Side-chain substitutions in a minibinder against Trichinella mL53

The target was mL53 from Trichinella, a protein of the large subunit of the mitochondrial ribosome. The site was a largely hydrophobic surface where a helix lies beside several strands, bordered by loops and charged side chains.

Target sequence: MPLLWQRIRSGVRWHPNEQAAKAAAAMTLKSVKSICVRFDPFSAGNRSIREFLNVAMSDRCIQTNMNCRVTTEIKNDRSKPTLEVQFENGLNLICNSFNMSLLDLLRVFNKYSTSVQMQSKK

Starting minibinder, 91 residues: QHPDWSLPGLSEEKQGQVIILAFIFAGDNIEMFRRLHEAARRVALRYEGSDDEVAALAEIGDAMLPVIREELGDDPAIIATFRRRMRRIMQ

Here is the predicted structure of the unmutated complex.
């Protein structure tokens, strides 16, 4: 990652702790049909969903499933952000990300992603 | 304020991807997000009714790049990262 951009975007906060970094490295889109993010740019609490999107839209994650649809719904009503993930088995994960850290989001996502992958293989 | 965040001239999927890219690069800087979106929308409006989405996206990337340079600095690595992610959207 570029040094200046990393320092500006992270300050000391873009570099997640070791647990968050490990969870981000484990993220895969293999079991995911679509991701929809809903946020109001002027609302508070957008940091964790933005950080989640940065991991999800990285080259590494995108290459795990190039058919995963990523959409957004931009709100202008001061509503809090939500993340919706539709998995291949029909499970819908909906997170109110306002109250969740990046690590919280990644742990929930990875739990269900792994569960769906194991269900589809055996 | 409640600006129209849509990007007419792009499919819903591509609008979302461009907006997410602006969201990611702007970080907590809402004015940078507004500037990135405004640059993208100005181009997108000119392509409304056109079938050439790839050309629209290429020009949108070119329009957003000056905002990236001004707000985040003229760092070749930042610019390369933005261009790479924009090229992926064009695919």
């Amino acid at each position: 990652m570029p040094l200046l951009w990393q320092r500006i975007r992270s300050g000391v906060r873009w570099h997640p702790n070791e647990q968050a970094a490990k969870a981000a490295a484990a993220m895969t889109l293999k079991s995911v049909k679509s991701i929809c993010v809903r946020f109001d740019p002027f609302s508070a609490g957008n940091r964790s969903i933005r950080e989640f999107l940065n991991v999800a839209m990285s080259d590494r994650c995108i290459q795990t499933n190039m058919n995963c649809r990523v959409t957004t719904e931009i709100k202008n009503d001061r509503s809090k952000p939500t993340l919706e993930v539709q998995f291949e088995n029909g499970l819908n994960l909906i997170c109110n990300s306002f109250n969740m850290s990046l690590l919280d989001l990644l742990r929930v996502f990875n739990k269900y992603s792994t569960s769906v992958q194991m269900q589809s293989k055996k | 304020q409640h600006p129209d965040w849509s990007l007419p001239g792009l499919s819903e999927e591509k609008q979302g991807q461009v907006i997410i890219l602006a969201f990611i690069f702007a970080g907590d800087n809402i004015e940078m997000f507004r500037r990135l979106h405004e640059a993208a929308r100005r181009v997108a409006l000119r392509y409304e009714g056109s079938d050439d989405e790839v050309a629209a996206l290429a020009e949108i990337g070119d329009a957003m790049l000056p905002v990236i340079r001004e707000e985040l600095g003229d760092d070749p690595a930042i610019i390369a990262t933005f261009r790479r992610r924009m090229r992926r959207i064009m695919q």

The binder laid its first helix across the target helix bearing Leu53 and the strand bearing Thr72. Its N-terminal loop and second helix met the target loop around Phe42, and its fourth helix reached toward target Asp59. Nothing here was measured: all structures and binding effects were computational predictions. Each candidate was made from the best design so far, called the incumbent, and compared with it.

1. One would expect the p.Ile20Asn/p.Ile24Leu variant to bind far more weakly than the starting design. In the binder's first helix, Ile20 had rested against target Val37, Leu53, Met57 and Thr72, and Ile24 against Leu53 and Asn54. The variant could not be placed reliably on the target. A polar amide in that greasy patch was a plausible cause, though its effect could not be separated from the change of shape at position 24.

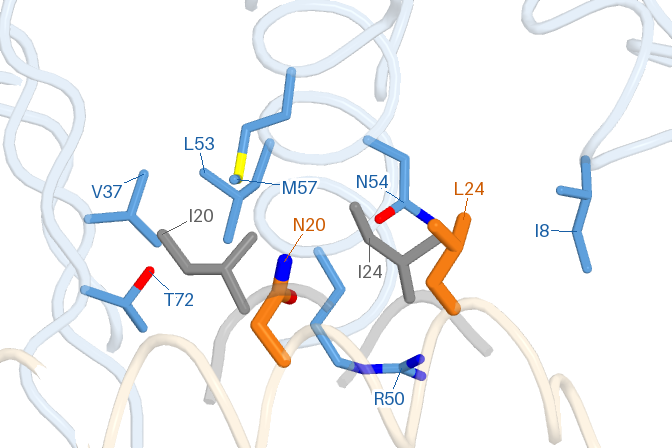
The p.Ile20Asn/p.Ile24Leu substitutions, with old side chains in gray, new ones in orange and target residues, including Val37, Leu53, Asn54 and Met57, in blue. In every panel, a dashed line is a polar contact in that particular model; only those that persist from model to model count as bonds in the text.

2. Note on p.Leu72Ile: predicted binding stayed about the same. Leu72, in the binder's third helix, had leaned on the target's Trp5, whereas isoleucine only grazed target Pro2. The binder shifted, its Ile78 also left target Trp5, and its own Trp5 gained a hydrogen bond to target Asn76. These changes may have offset one another, and the starting design remained the incumbent.

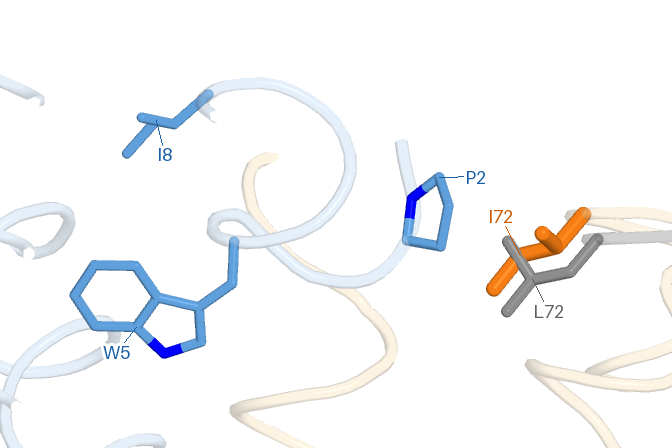
Binder p.Leu72Ile beside target Pro2, Trp5 and Ile8.

3. Put simply, p.Ile24Thr was predicted to make this binder stick far less tightly. Isoleucine had lain against target Leu53 and Asn54, and with threonine no dependable binding arrangement emerged. Threonine keeps the branched shape but is smaller and carries a hydroxyl, which suggested that this position needed nonpolar bulk against the target helix.

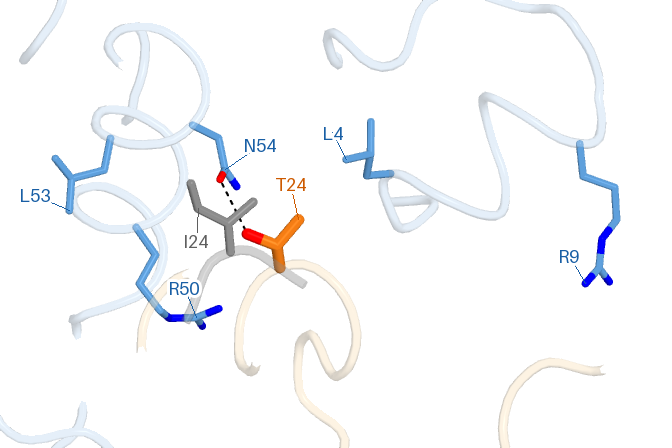
Binder p.Ile24Thr with nearby target residues, including Arg50, Leu53 and Asn54.

4. One would expect p.Ile20Asp to bind much more weakly than the incumbent. It put a carboxylate where isoleucine had sat among target Val37, Leu53, Met57 and Thr72, and the resulting complex was too uncertain to interpret. Stripping water from a charge without supplying a partner is costly, so the likely explanation was a mismatch with this hydrophobic patch.

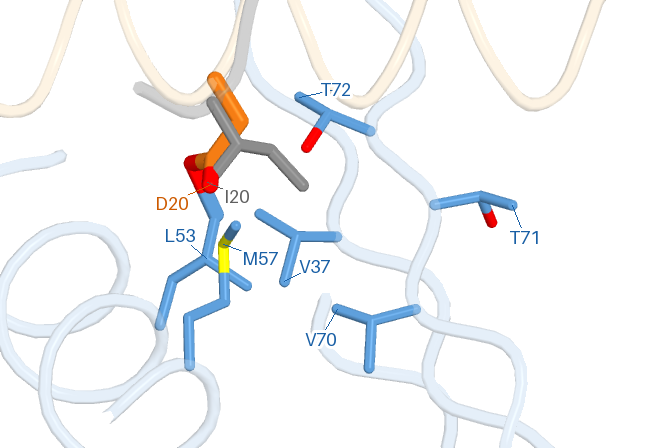
Binder p.Ile20Asp among target Val37, Leu53, Met57 and the strand from Val70 to Thr72.

5. Note on p.Ile19His: predicted binding went up. Isoleucine in the first helix had contacted target Thr72 and Ile74, and histidine kept both contacts while adding a hydrogen bond to Thr72. A ring with polar nitrogens plausibly suited a strand offering both a hydroxyl and a hydrocarbon side chain. Elsewhere, binder Trp5 and the Phe23 backbone gained hydrogen bonds to target Asn76 and Arg50, respectively, and binder Glu12 reached Thr71. Binder Ile20 lost touch with target Met57, as did Leu72 with target Trp5. This candidate became the incumbent.

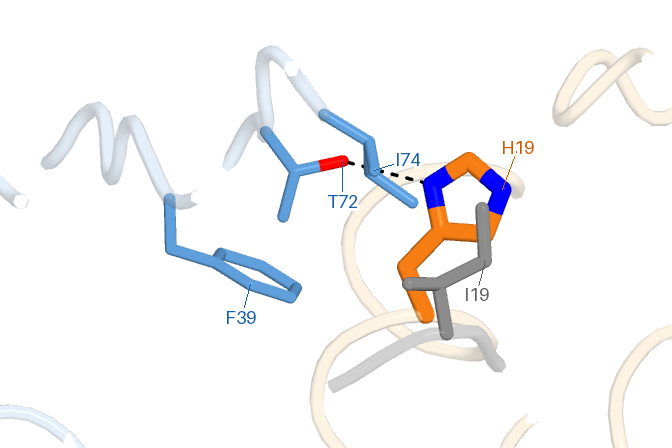
Binder p.Ile19His beside target Phe39, Thr72 and Ile74.

6. Put simply, p.His2Ser left the binder sticking about as before in the prediction. His2, in the N-terminal loop, had rested on target Asn76, which the shorter serine hardly reached. That contact apparently contributed little, and the incumbent kept its histidine.

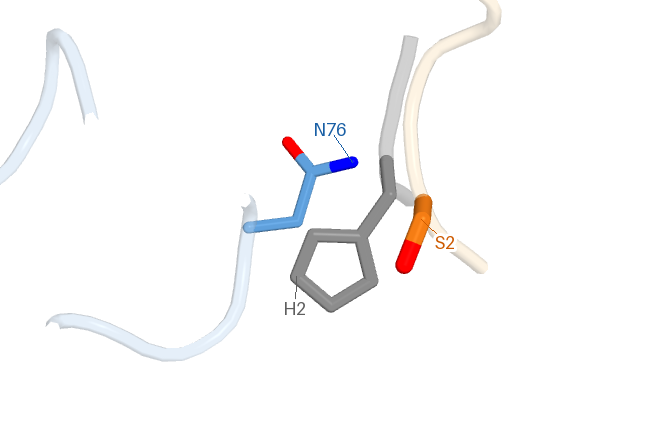
Binder p.His2Ser next to target Asn76.

7. One would expect the p.Trp5Gln variant to bind far more weakly than the incumbent. The binder's Trp5 had spread from its loop over target Pro41, Phe42 and Ile74 while hydrogen-bonding to Asn76. Glutamine retained only the Phe42 contact. Among other changes, binder His19 lost its packing against target Thr72, and Phe33 traded target Phe39 for Phe42. A flexible amide probably could not replace the broad, flat indole.

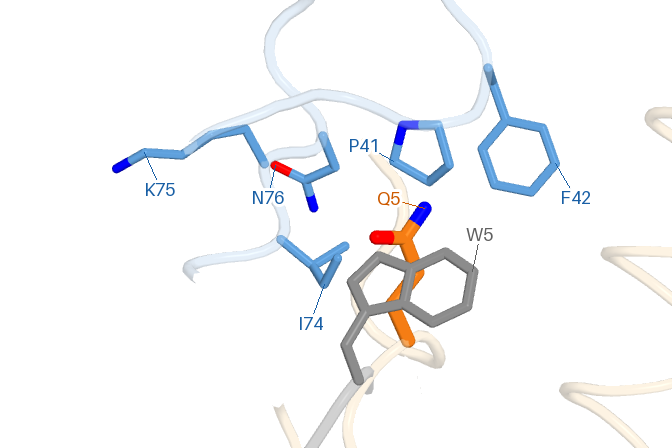
Binder p.Trp5Gln with target Pro41, Phe42, Ile74, Lys75 and Asn76.

8. Note on p.Trp5Thr: computed binding fell sharply. Threonine touched target Ile74 but gave up Pro41, Phe42 and the hydrogen bond to Asn76, and binder Phe33 again lost target Phe39. Glutamine and threonine had each held one side of the tryptophan's footprint, suggesting that a large ring was needed to span it.

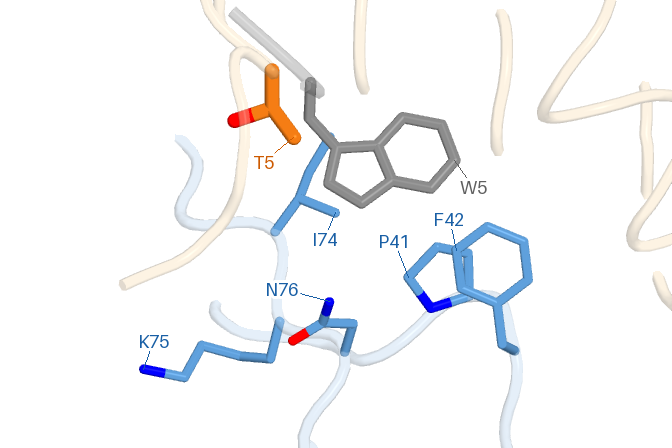
Binder p.Trp5Thr with target Pro41, Phe42 and Ile74 through Asn76.

9. Put simply, p.Ile30Leu was predicted to leave the binder's grip about unchanged. In the second helix, both isomers nestled against target Pro41 and Phe42. This loop surface seemed indifferent to where the hydrocarbon side chain branched, and the substitution was not carried forward.

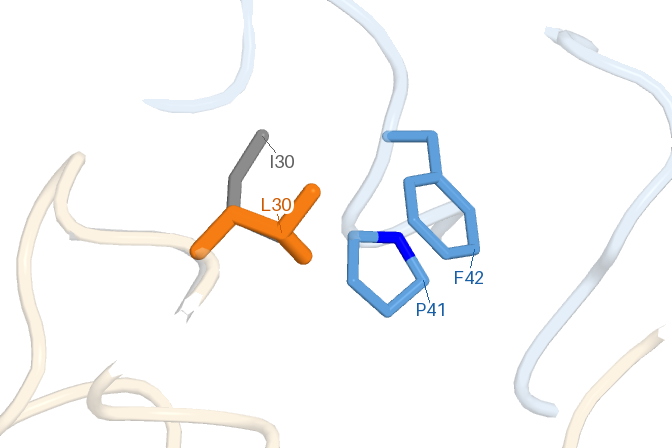
Binder p.Ile30Leu beside target Pro41 and Phe42.

10. One would expect the p.Phe25Tyr variant to bind about as tightly as the incumbent. Phe25, in the first helix, had touched the target's Trp5, while tyrosine found no consistent partner. As in candidate 2, contact with that target tryptophan appeared dispensable. The incumbent stood.

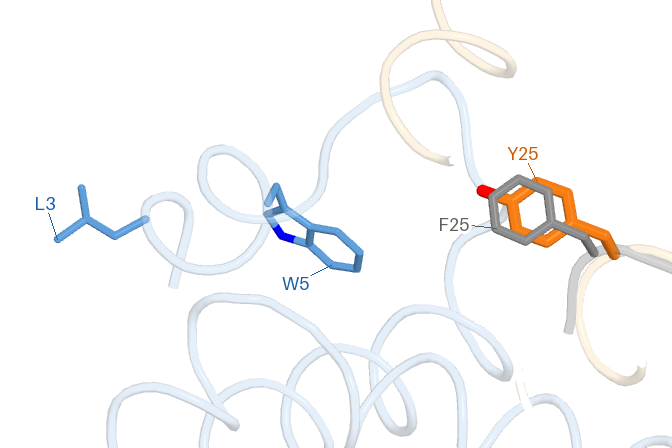
Binder p.Phe25Tyr near target Leu3 and Trp5.

11. Note on p.Gly16Gln: modelled binding went up. Glycine in the first helix had only skimmed target Val70, Thr71 and Thr72, whereas glutamine settled against both threonines. It probably filled empty space with a side chain suited to a polar strand, and it may also have steadied the helix, since glycine is a poor helix former. Binder Ile20 gained contact with target Thr71, while Glu12 lost Thr71, Glu13 lost Arg69 and His19 lost its hydrogen bond to Thr72. The new incumbent carried both Gln16 and His19.

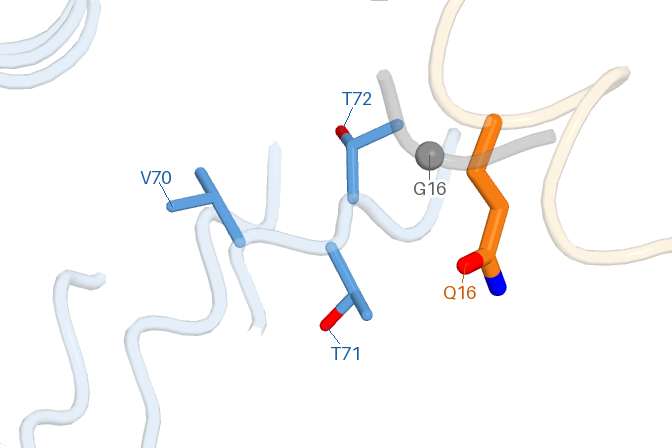
Binder p.Gly16Gln alongside target Val70, Thr71 and Thr72.

12. Put simply, p.Glu12Lys/p.Arg34Leu was predicted to make the binder stick more tightly. Position 12, in the first helix, had no persistent target contact before or after. In the second helix, leucine took over arginine's contact with target Phe42. Binder Ile30 gained target Pro41, Trp5 lost Phe42, and His2 exchanged its hydrogen bond to the Asn76 backbone for another to the same residue. Leucine may have been the better partner for an aromatic ring, but an indirect effect of the charge reversal could not be excluded. Both substitutions entered the incumbent.

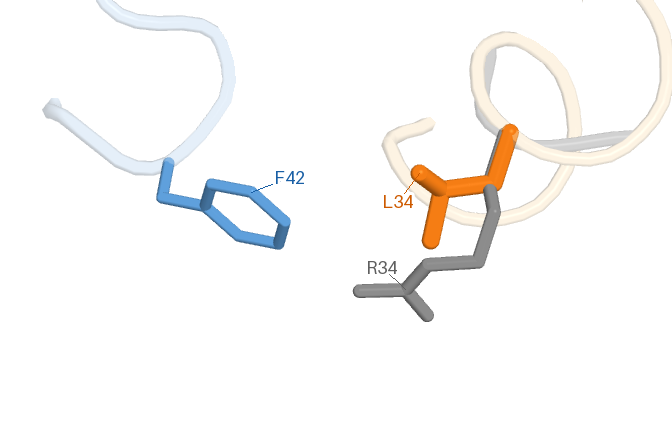
Binder p.Arg34Leu next to target Phe42.

13. One would expect p.His19Phe/p.Ile20Thr to bind far more weakly than the incumbent. Phenylalanine kept histidine's contact with target Ile74. Threonine kept Leu53 and Thr72, exchanged Val70 and Thr71 for Met57, and hydrogen-bonded to Thr72. The binder shifted, gaining some contacts elsewhere but losing the hydrogen bond from its Arg88 to the target Met57 backbone. The result fitted the earlier trouble with polar residues at position 20, although neither substitution was tested alone.

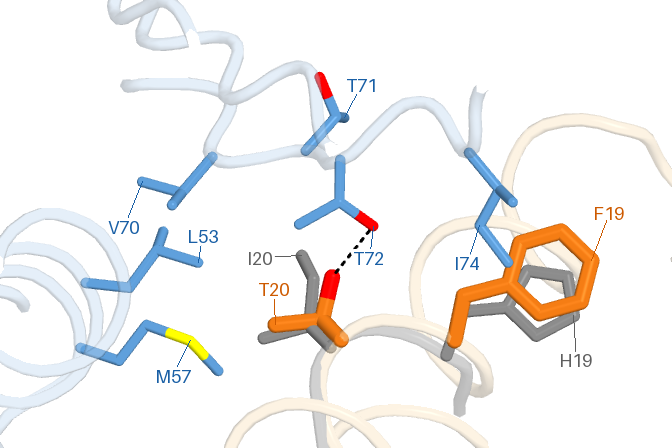
Binder p.His19Phe/p.Ile20Thr with target residues including Leu53, Met57, Thr72 and Ile74.

14. Note on p.Gln16Leu: predicted binding went down. In the incumbent, Gln16 lay against target Thr71 and Thr72 and hydrogen-bonded to the Thr72 backbone. Leucine kept only the Thr71 contact. Because leucine is also a good helix former, glutamine's advantage probably involved its reach and its amide, beyond any stiffening of the helix.

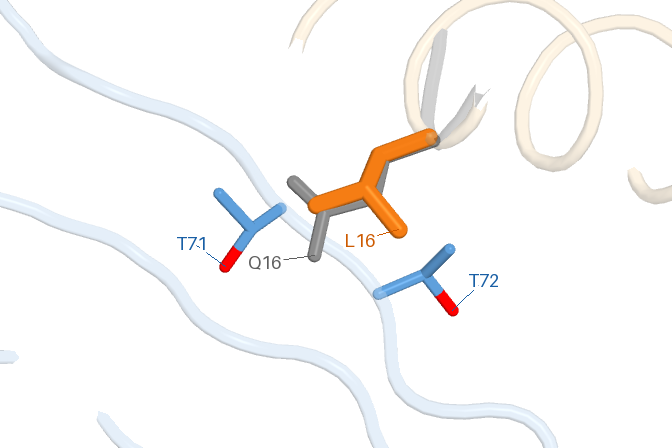
Binder p.Gln16Leu beside target Thr71 and Thr72.

15. Put simply, p.His2Gln/p.Trp5Val made the modelled binder stick much less tightly. Both loop positions lost their hydrogen bonds to target Asn76: Gln2 had no lasting contact, and Val5 kept Ile74 but not Pro41. The binder moved, with Ile20 leaving target Leu53 and Phe33 leaving Phe39. The earlier single substitutions made loss of the tryptophan the likelier cause, though this pair did not isolate it.

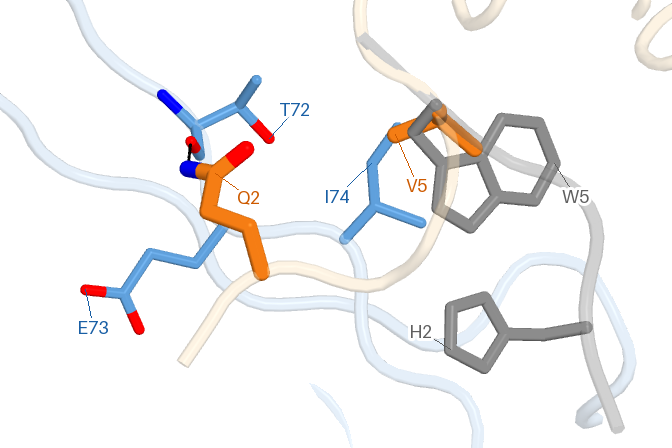
Binder p.His2Gln/p.Trp5Val near target Thr72, Glu73 and Ile74, with the old binder overlaid on the new pose.

16. One would expect the p.His19Asn/p.Ile30Gln variant to bind more weakly than the incumbent. Asn19 still met target Ile74, and Gln30 still met Pro41 and Phe42, so the direct contacts did not explain the result. Elsewhere, binder Trp5 replaced Pro3 against target Phe42, and Ile20 lost Leu53. Amides may have been poorer partners for these nonpolar surfaces, but the cost could not be assigned to either one.

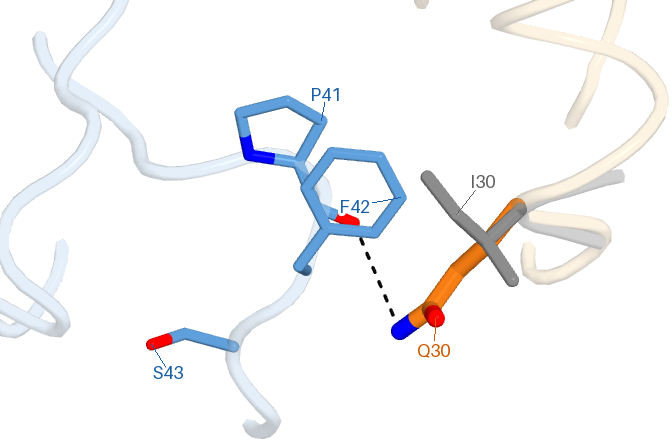
Binder p.Ile30Gln with target Pro41, Phe42 and Ser43.

17. Note on p.Arg85Leu: computed binding dropped steeply. Arg85 had reached from the fourth helix to hydrogen-bond with target Asn54. Leucine could not make that bond and merely brushed Met57, and the binder changed position. The long polar side chain may have helped hold this flank in register.

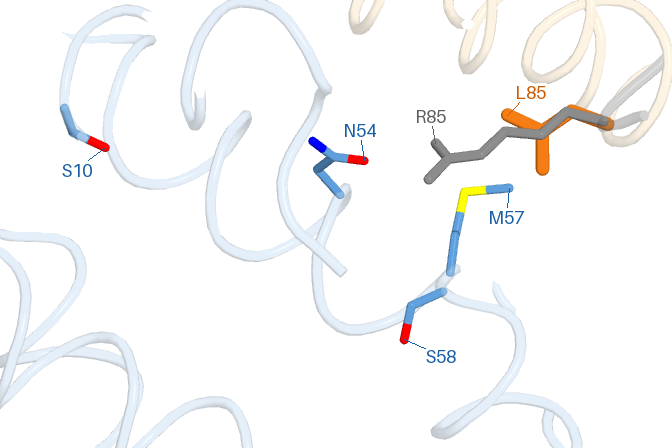
Binder p.Arg85Leu near target Ser10, Asn54, Met57 and Ser58.

The best design overall was candidate 12, which carried p.Glu12Lys/p.Gly16Gln/p.Ile19His/p.Arg34Leu. It ranked far above the start in predicted binding, and its interface was modelled with confidence.

Final sequence: QHPDWSLPGLSKEKQQQVHILAFIFAGDNIEMFLRLHEAARRVALRYEGSDDEVAALAEIGDAMLPVIREELGDDPAIIATFRRRMRRIMQ

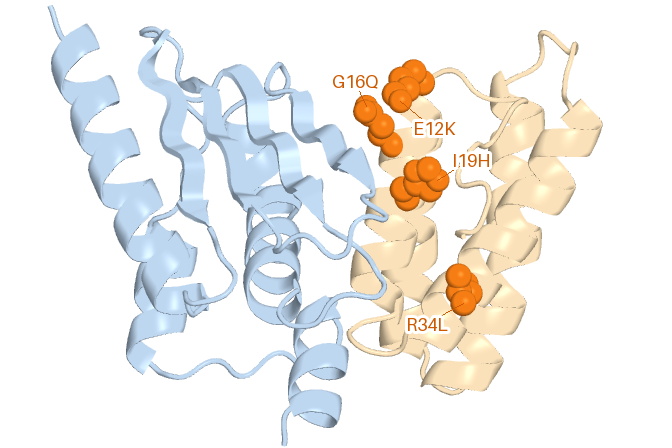
The whole final complex, with the target in pale blue, the binder in pale orange and side chains that differ from the start as orange spheres.

For this target, the predictions favored a hydrophobic center on the binder's first helix, with Ile20 and Ile24 against target Leu53 and its neighbors. Binder Phe23 lay beside them against target Phe39 and Ile49, though it was never varied. Along the target strand from Thr71 to Ile74, they favored side chains that could both pack and hydrogen-bond, namely glutamine at binder position 16 and histidine at 19.

Around target Pro41 and Phe42, the predictions favored tryptophan at binder position 5, bridging to Ile74 and Asn76, and either isoleucine or leucine at 30. Leu34 was favored too, but was tested only together with Lys12. On the other flank, they favored arginine at 85 for target Asn54. Salt bridges from binder Asp28 to target Arg50, and from Arg84 and Arg88 to Asp59, completed the modelled interface but went untested.

Binder positions 2, 25 and 72 tolerated the single substitutions tried. The changes to avoid, according to the predictions, were polar or charged residues at 20 and 24, smaller side chains at 5, glycine or leucine at 16, and trading the hydrogen-bonding arginine at 85 for leucine.